Researcher: The target is a putative pterin-4-alpha-carbinolamine dehydratase from Limnohabitans, and the binder is a nanobody, with residues numbered sequentially along each chain.

Target sequence: MRAEKLNAAQIQEAVAKLDAWTLDTDTNTIEKTWTFDSFPTAMAFFAQAGALAERLDHHPEFLSTYTRMRVRLWTHDVNGLTHLDFELATAIDHLVATEFSQRVRSTEPPCA

Starting design: EVQLVESGGGLVQPGGSLTLSCAASGFTSSIVVMAWYRQAPGKKRELVAGITTGGITIFMDSVKGRFTISRDNAKNSVYLQMNSLRAEDTAVYYCAAYRLVGGKVNVYWGQGTLVTVSS

How does the starting design sit on the target?

Modeller: It has no reliable placement. Every structure and change in binding discussed here is a computational prediction, not an experimental observation.

Researcher: The first candidate has serine in place of Ile56 in the binder's CDR2 loop, and lysine in place of Gly103 in CDR3. How does it fare?

Modeller: It scores above the start and becomes the working design. A pose now emerges: Ser56 hydrogen-bonds to target His59 and rests against target Phe62, while Lys103 lies against target Glu99 and forms a salt bridge with it. Both contacts make chemical sense, but this comparison cannot divide the credit.

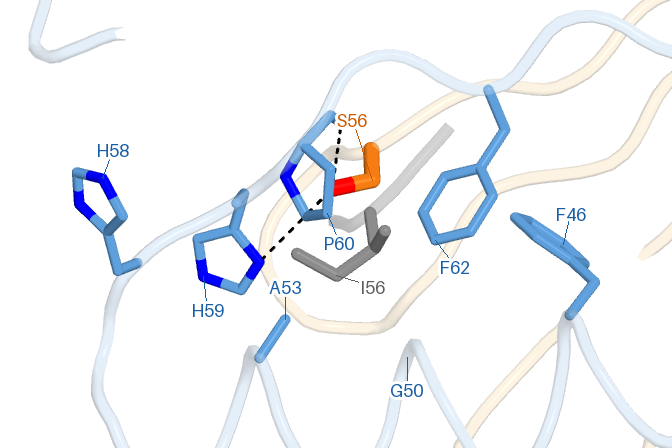
Serine in place of Ile56, with the old side chain gray, the new one orange, and target residues including His59 and Phe62 blue. Dashes in these pictures mark polar contacts in a single prediction; the text goes by what most predictions agree on, which may be fewer bonds.

Researcher: What about valine in place of Ser56?

Modeller: Predicted affinity is about level, so serine stays. Valine keeps the contact with target Phe62 but has no hydroxyl for the hydrogen bond to target His59. That bond seems dispensable here.

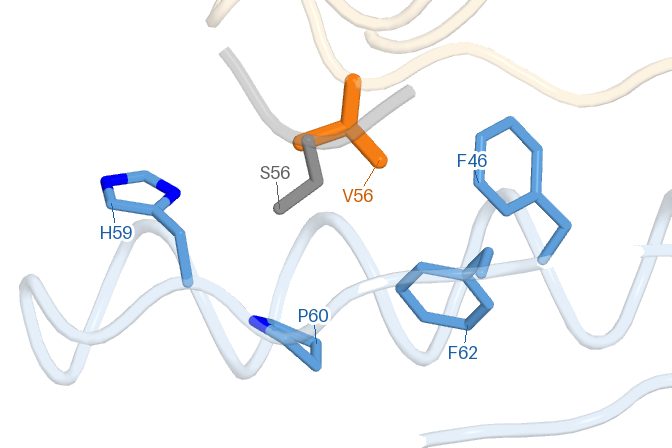
Valine in place of Ser56, near target Phe46, His59 and Phe62.

Researcher: And tryptophan in place of the binder's Gly50, in CDR2?

Modeller: That candidate is far less likely to bind, by the model. Glycine only grazes target Phe46, and with tryptophan the binder has no dependable pose. There is probably too little room for a large ring.

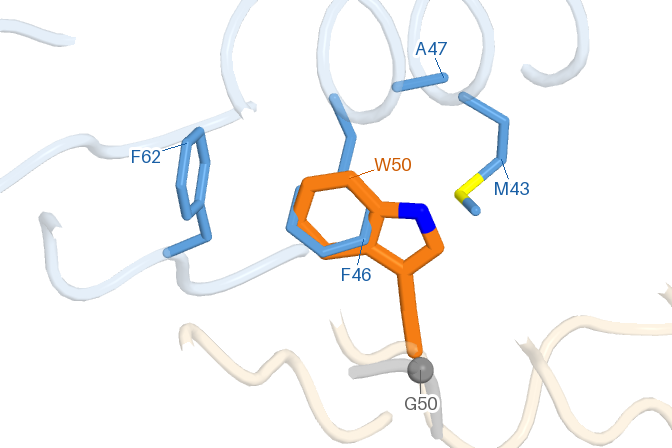
Tryptophan in place of Gly50, laid onto the earlier design's pose beside target Met43, Phe46 and Phe62.

Researcher: What does tyrosine in place of Ile58 do, in the same loop?

Modeller: Predicted affinity falls sharply. Ile58 nestles among target Phe46, Phe62, Ser64 and Met69, a largely hydrophobic patch where helix meets strands. The tyrosine variant cannot be placed with confidence, which suggests that its longer, polar-tipped ring fits the patch poorly.

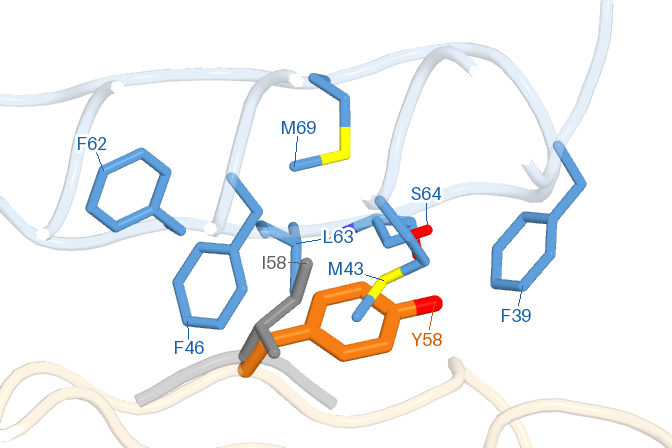
Tyrosine in place of Ile58, laid onto the earlier design's pose among target Phe46, Phe62, Ser64 and Met69.

Researcher: Back at the binder's position 50, how about methionine in place of Gly50?

Modeller: It scores below the working design, though the drop is smaller than with tryptophan. Glycine's light touch on target Phe46 again gives way to an uncertain pose. Even a flexible side chain seems too much for this space, and glycine stays.

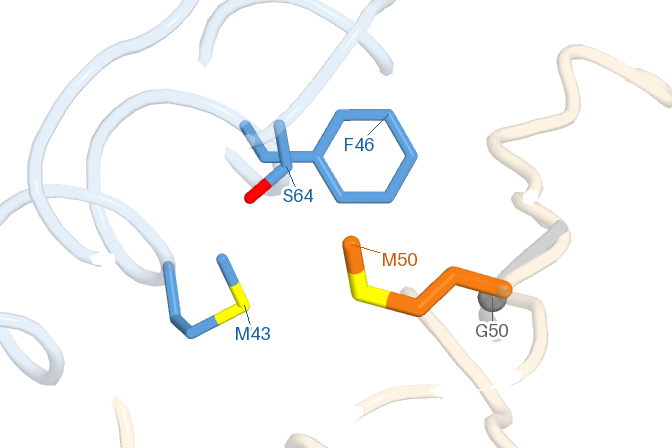
Methionine in place of Gly50, with target Met43, Phe46 and Ser64.

Researcher: What happens with serine in place of Phe59, in CDR2?

Modeller: Predicted affinity rises, and the edit joins the working design. Phenylalanine only skims the target strand at Phe62, Leu63 and Ser64, whereas Ser59 makes backbone-to-backbone hydrogen bonds with Phe62 and Ser64. Those bonds don't use the hydroxyl, so the smaller side chain may simply let the backbones approach.

Elsewhere, binder Ser56 gains a hydrogen bond to the backbone of target Gly50, and binder Asp61 forms a salt bridge with target Arg70. Binder Lys64 also comes near target Arg72, a possible repulsion.

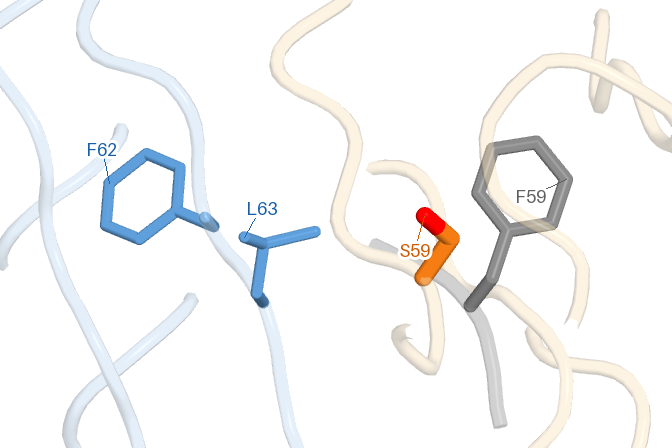
Serine in place of Phe59, alongside target Phe62 and Leu63.

Researcher: Suppose CDR3 has glycine in place of Lys103, as it does in the starting design?

Modeller: The candidate scores far below the working design, so lysine stays. The salt bridge to target Glu99 disappears, and glycine merely brushes target Gln48. Binder Ser56 also loses its bond to target Gly50, and binder Val105 comes off target Pro40. This isolates the lysine's contribution: its charge pairing plausibly helps hold the wider interface in position.

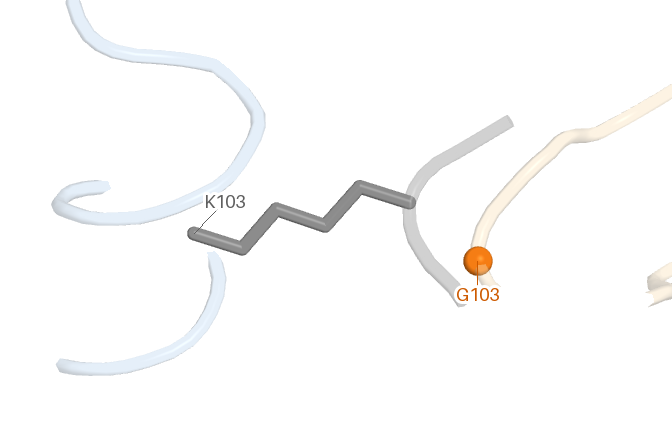
Glycine in place of Lys103, with the old binder laid onto the new pose and no target residue near enough to draw.

Researcher: How about alanine in place of Val33 in CDR1, together with tyrosine in place of Ser59?

Modeller: By the model, that pair makes binding much less likely. Val33 touches target Phe46 and Ala47, while alanine reaches only Ala47. Tyr59 loses the backbone bonds and skims the strand much as phenylalanine does. The other contacts that came with Ser59 go too, although Lys103 gains packing against target Glu99. Either edit could be costly, and neither is kept.

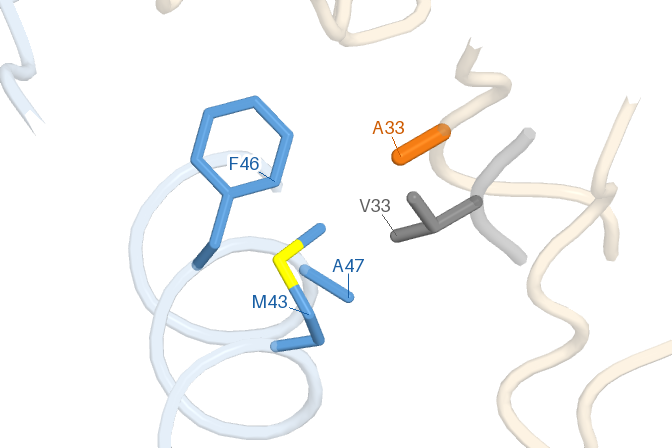
Alanine in place of Val33, facing target Met43, Phe46 and Ala47.

Researcher: And serine in place of Gly54, in CDR2?

Modeller: Predicted affinity falls steeply. The glycine makes only a glancing contact with target Glu54, yet the serine variant has no settled pose. The contacts don't explain this. The loop may need a backbone shape that glycine adopts more easily.

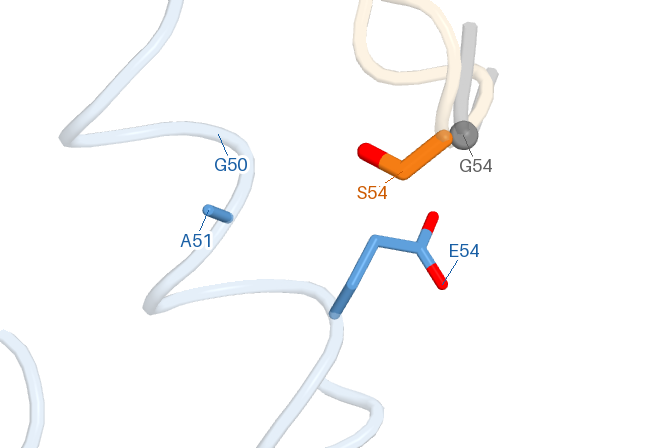
Serine in place of Gly54, near target Gly50, Ala51 and Glu54.

Researcher: What comes of leucine in place of Ser56?

Modeller: It scores far below the working design. There, Ser56 now sits against target Phe46 and hydrogen-bonds to target Glu54 and the backbone of target Gly50. With leucine, no convincing pose remains. Since valine is tolerated, albeit in an earlier working design, extra bulk is a likelier cause than the missing hydroxyl alone.

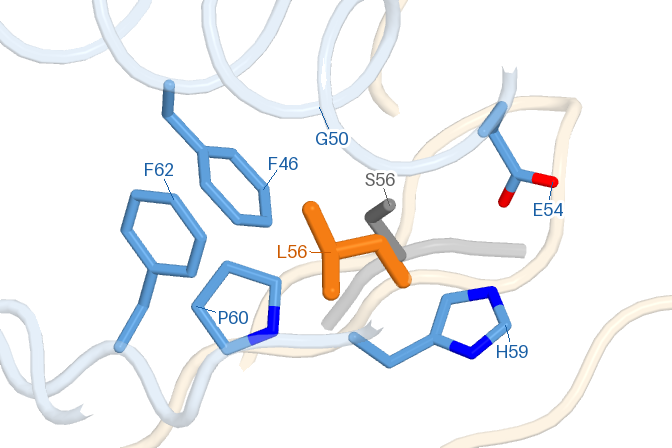
Leucine in place of Ser56, among target Phe46, Gly50, Glu54 and Phe62.

Researcher: In CDR3, what about tyrosine in place of Leu100?

Modeller: The model finds it about as likely to bind, and the working design keeps leucine. Tyrosine turns a faint contact with target Gln48 into a hydrogen bond, but binder Val105 loses its contact with target Pro40. The gain and loss may cancel.

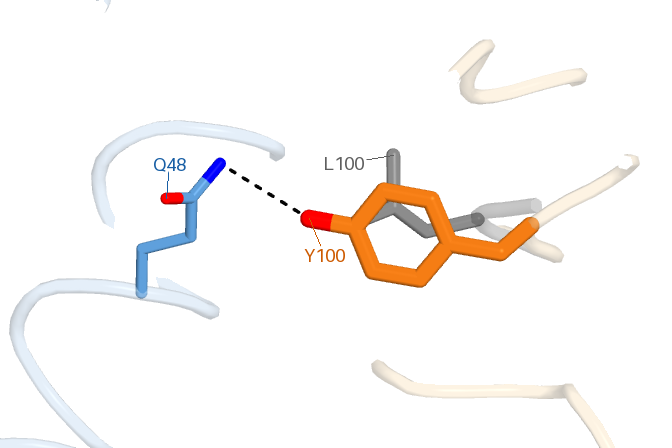
Tyrosine in place of Leu100, next to target Gln48.

Researcher: How does methionine in place of Thr52 fare, in CDR2?

Modeller: There is a large fall in predicted affinity. Threonine both leans on target Phe46 and hydrogen-bonds to target Glu54, whereas the methionine variant's placement is unresolved. A short side chain with a methyl and a hydroxyl probably suits this boundary between greasy and charged surface. Methionine is longer and cannot donate that bond.

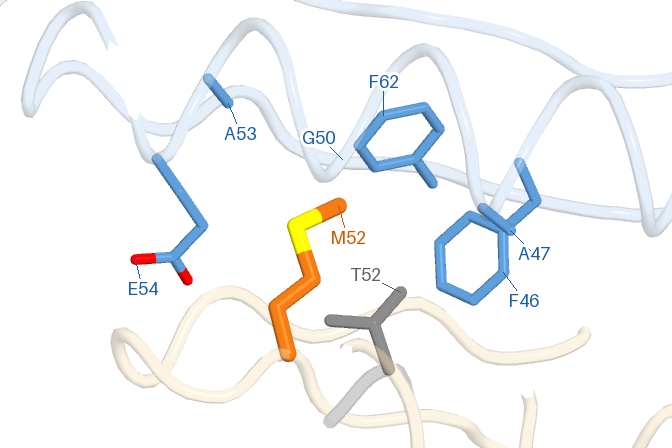
Methionine in place of Thr52, with target Phe46, Gly50 and Glu54.

Researcher: And glutamate in place of Val107, in CDR3?

Modeller: This candidate is more likely to bind, by the model, and becomes the working design. Valine has no consistent contact with the target, while glutamate reaches target Pro40, perhaps through the carbon stretch of its longer side chain. It forms no salt bridge with the target, so the contacts show no role for its charge. The improvement comes despite losing the bridge between binder Asp61 and target Arg70.

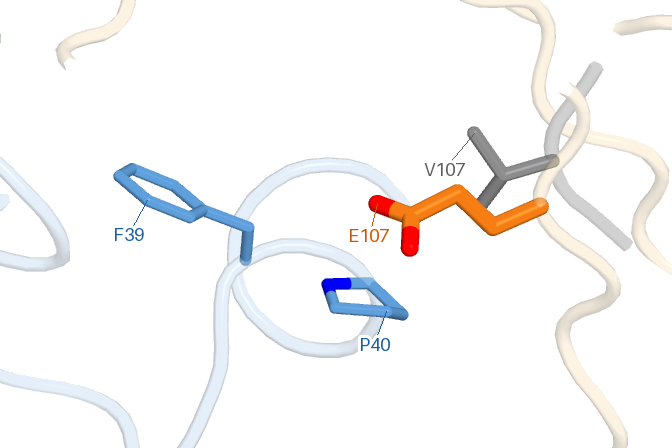
Glutamate in place of Val107, beside target Phe39 and Pro40.

Researcher: What about leucine in place of Val32 in CDR1, combined with alanine in place of Ser56?

Modeller: Predicted affinity falls, and neither edit is carried forward. Leu32 touches target Ala47 just as valine does. Ala56 stays against target Phe46 but loses serine's hydrogen bonds to target Glu54. Binder Thr52 also loses its bond to that glutamate, and binder Leu100 and Val105 come away from target Gln48 and Pro40, respectively. The lost hydrogen bonds are a plausible cause, but the two edits cannot be separated.

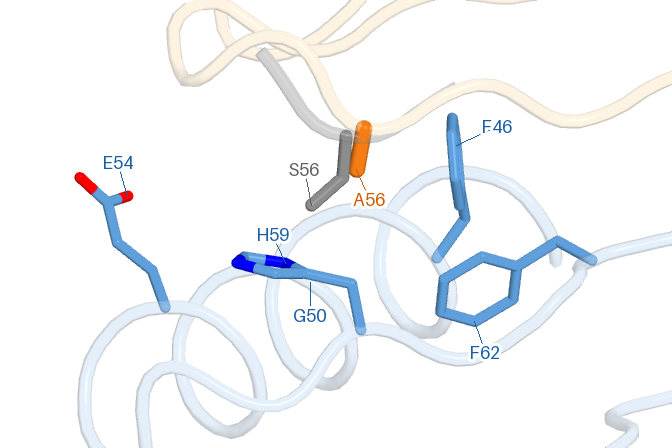
Alanine in place of Ser56, near target Phe46, Gly50 and Glu54.

Researcher: Another pair is asparagine in place of Ser56 with tryptophan in place of Tyr98, in CDR3. What is the result?

Modeller: It scores far below the working design. Ser56 ordinarily meets target Phe46 and Glu54, and Tyr98 lies against target Pro40 and Met43. With both enlarged, the model offers no trustworthy pose. Crowding at either site could be responsible.

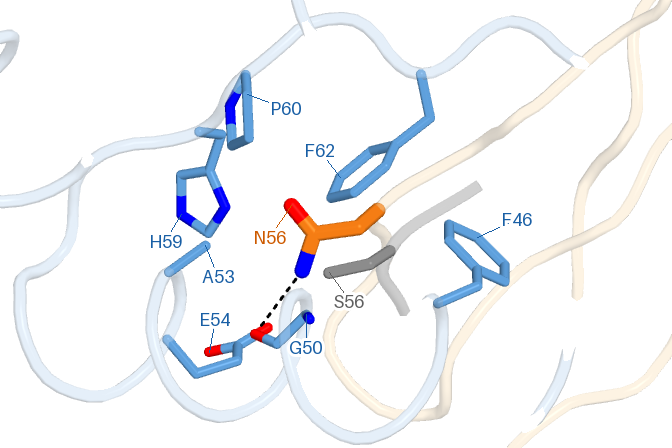
Asparagine in place of Ser56, among target Phe46, Glu54, His59 and Phe62.

Researcher: And tryptophan in place of Tyr98 on its own?

Modeller: It too is far less likely to bind, by the model, so tyrosine stays. The fit against target Pro40 and Met43 gives way to an undetermined pose, perhaps because the double ring is too broad. This edit suffices for a large loss, which leaves the effect of Asn56 unknown.

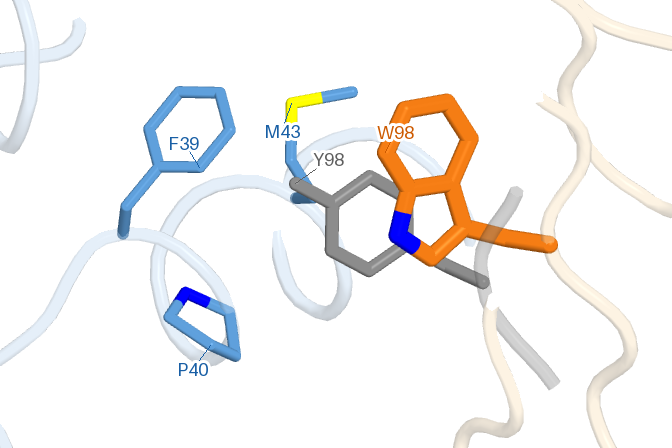
Tryptophan in place of Tyr98, with target Phe39, Pro40 and Met43.

Researcher: Which design ranks highest overall?

Modeller: The one with serine in place of Ile56, serine in place of Phe59, lysine in place of Gly103 and glutamate in place of Val107. It scores far above the start, and its predicted interface is moderately confident.

Its sequence: EVQLVESGGGLVQPGGSLTLSCAASGFTSSIVVMAWYRQAPGKKRELVAGITTGGSTISMDSVKGRFTISRDNAKNSVYLQMNSLRAEDTAVYYCAAYRLVGKKVNEYWGQGTLVTVSS

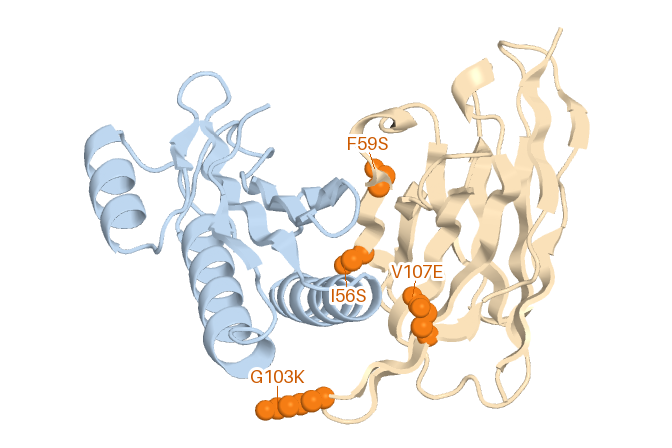
The whole final complex, with the target pale blue, the binder pale orange and the side chains that differ from the start as orange spheres.

Researcher: What does this target want from a binder?

Modeller: The predictions favor compact side chains around target Phe46, supplied by binder Val33, Thr52, Ser56 and Ile58. Position 58 suits an aliphatic residue that bridges to the target's strands. Positions 52 and 56 suit short side chains with a hydroxyl for target Glu54, although valine at 56 is tolerated in an earlier setting. At 59, serine is preferred to an aromatic ring, apparently letting the backbone pair with target Ser64.

In CDR3, they favor lysine at 103 opposite target Glu99, tyrosine at 98 against target Pro40 and Met43, and glutamate at 107 reaching that same proline. The binder's framework also touches the target, with Tyr37 on target Phe39 and Leu47 on target Met43, but no candidate tests those positions.

The main thing to avoid, by these predictions, is added bulk where the binder already sits close. Keep its glycines at 50 and 54, and avoid methionine at 52, leucine at 56, tyrosine at 58 and tryptophan at 98.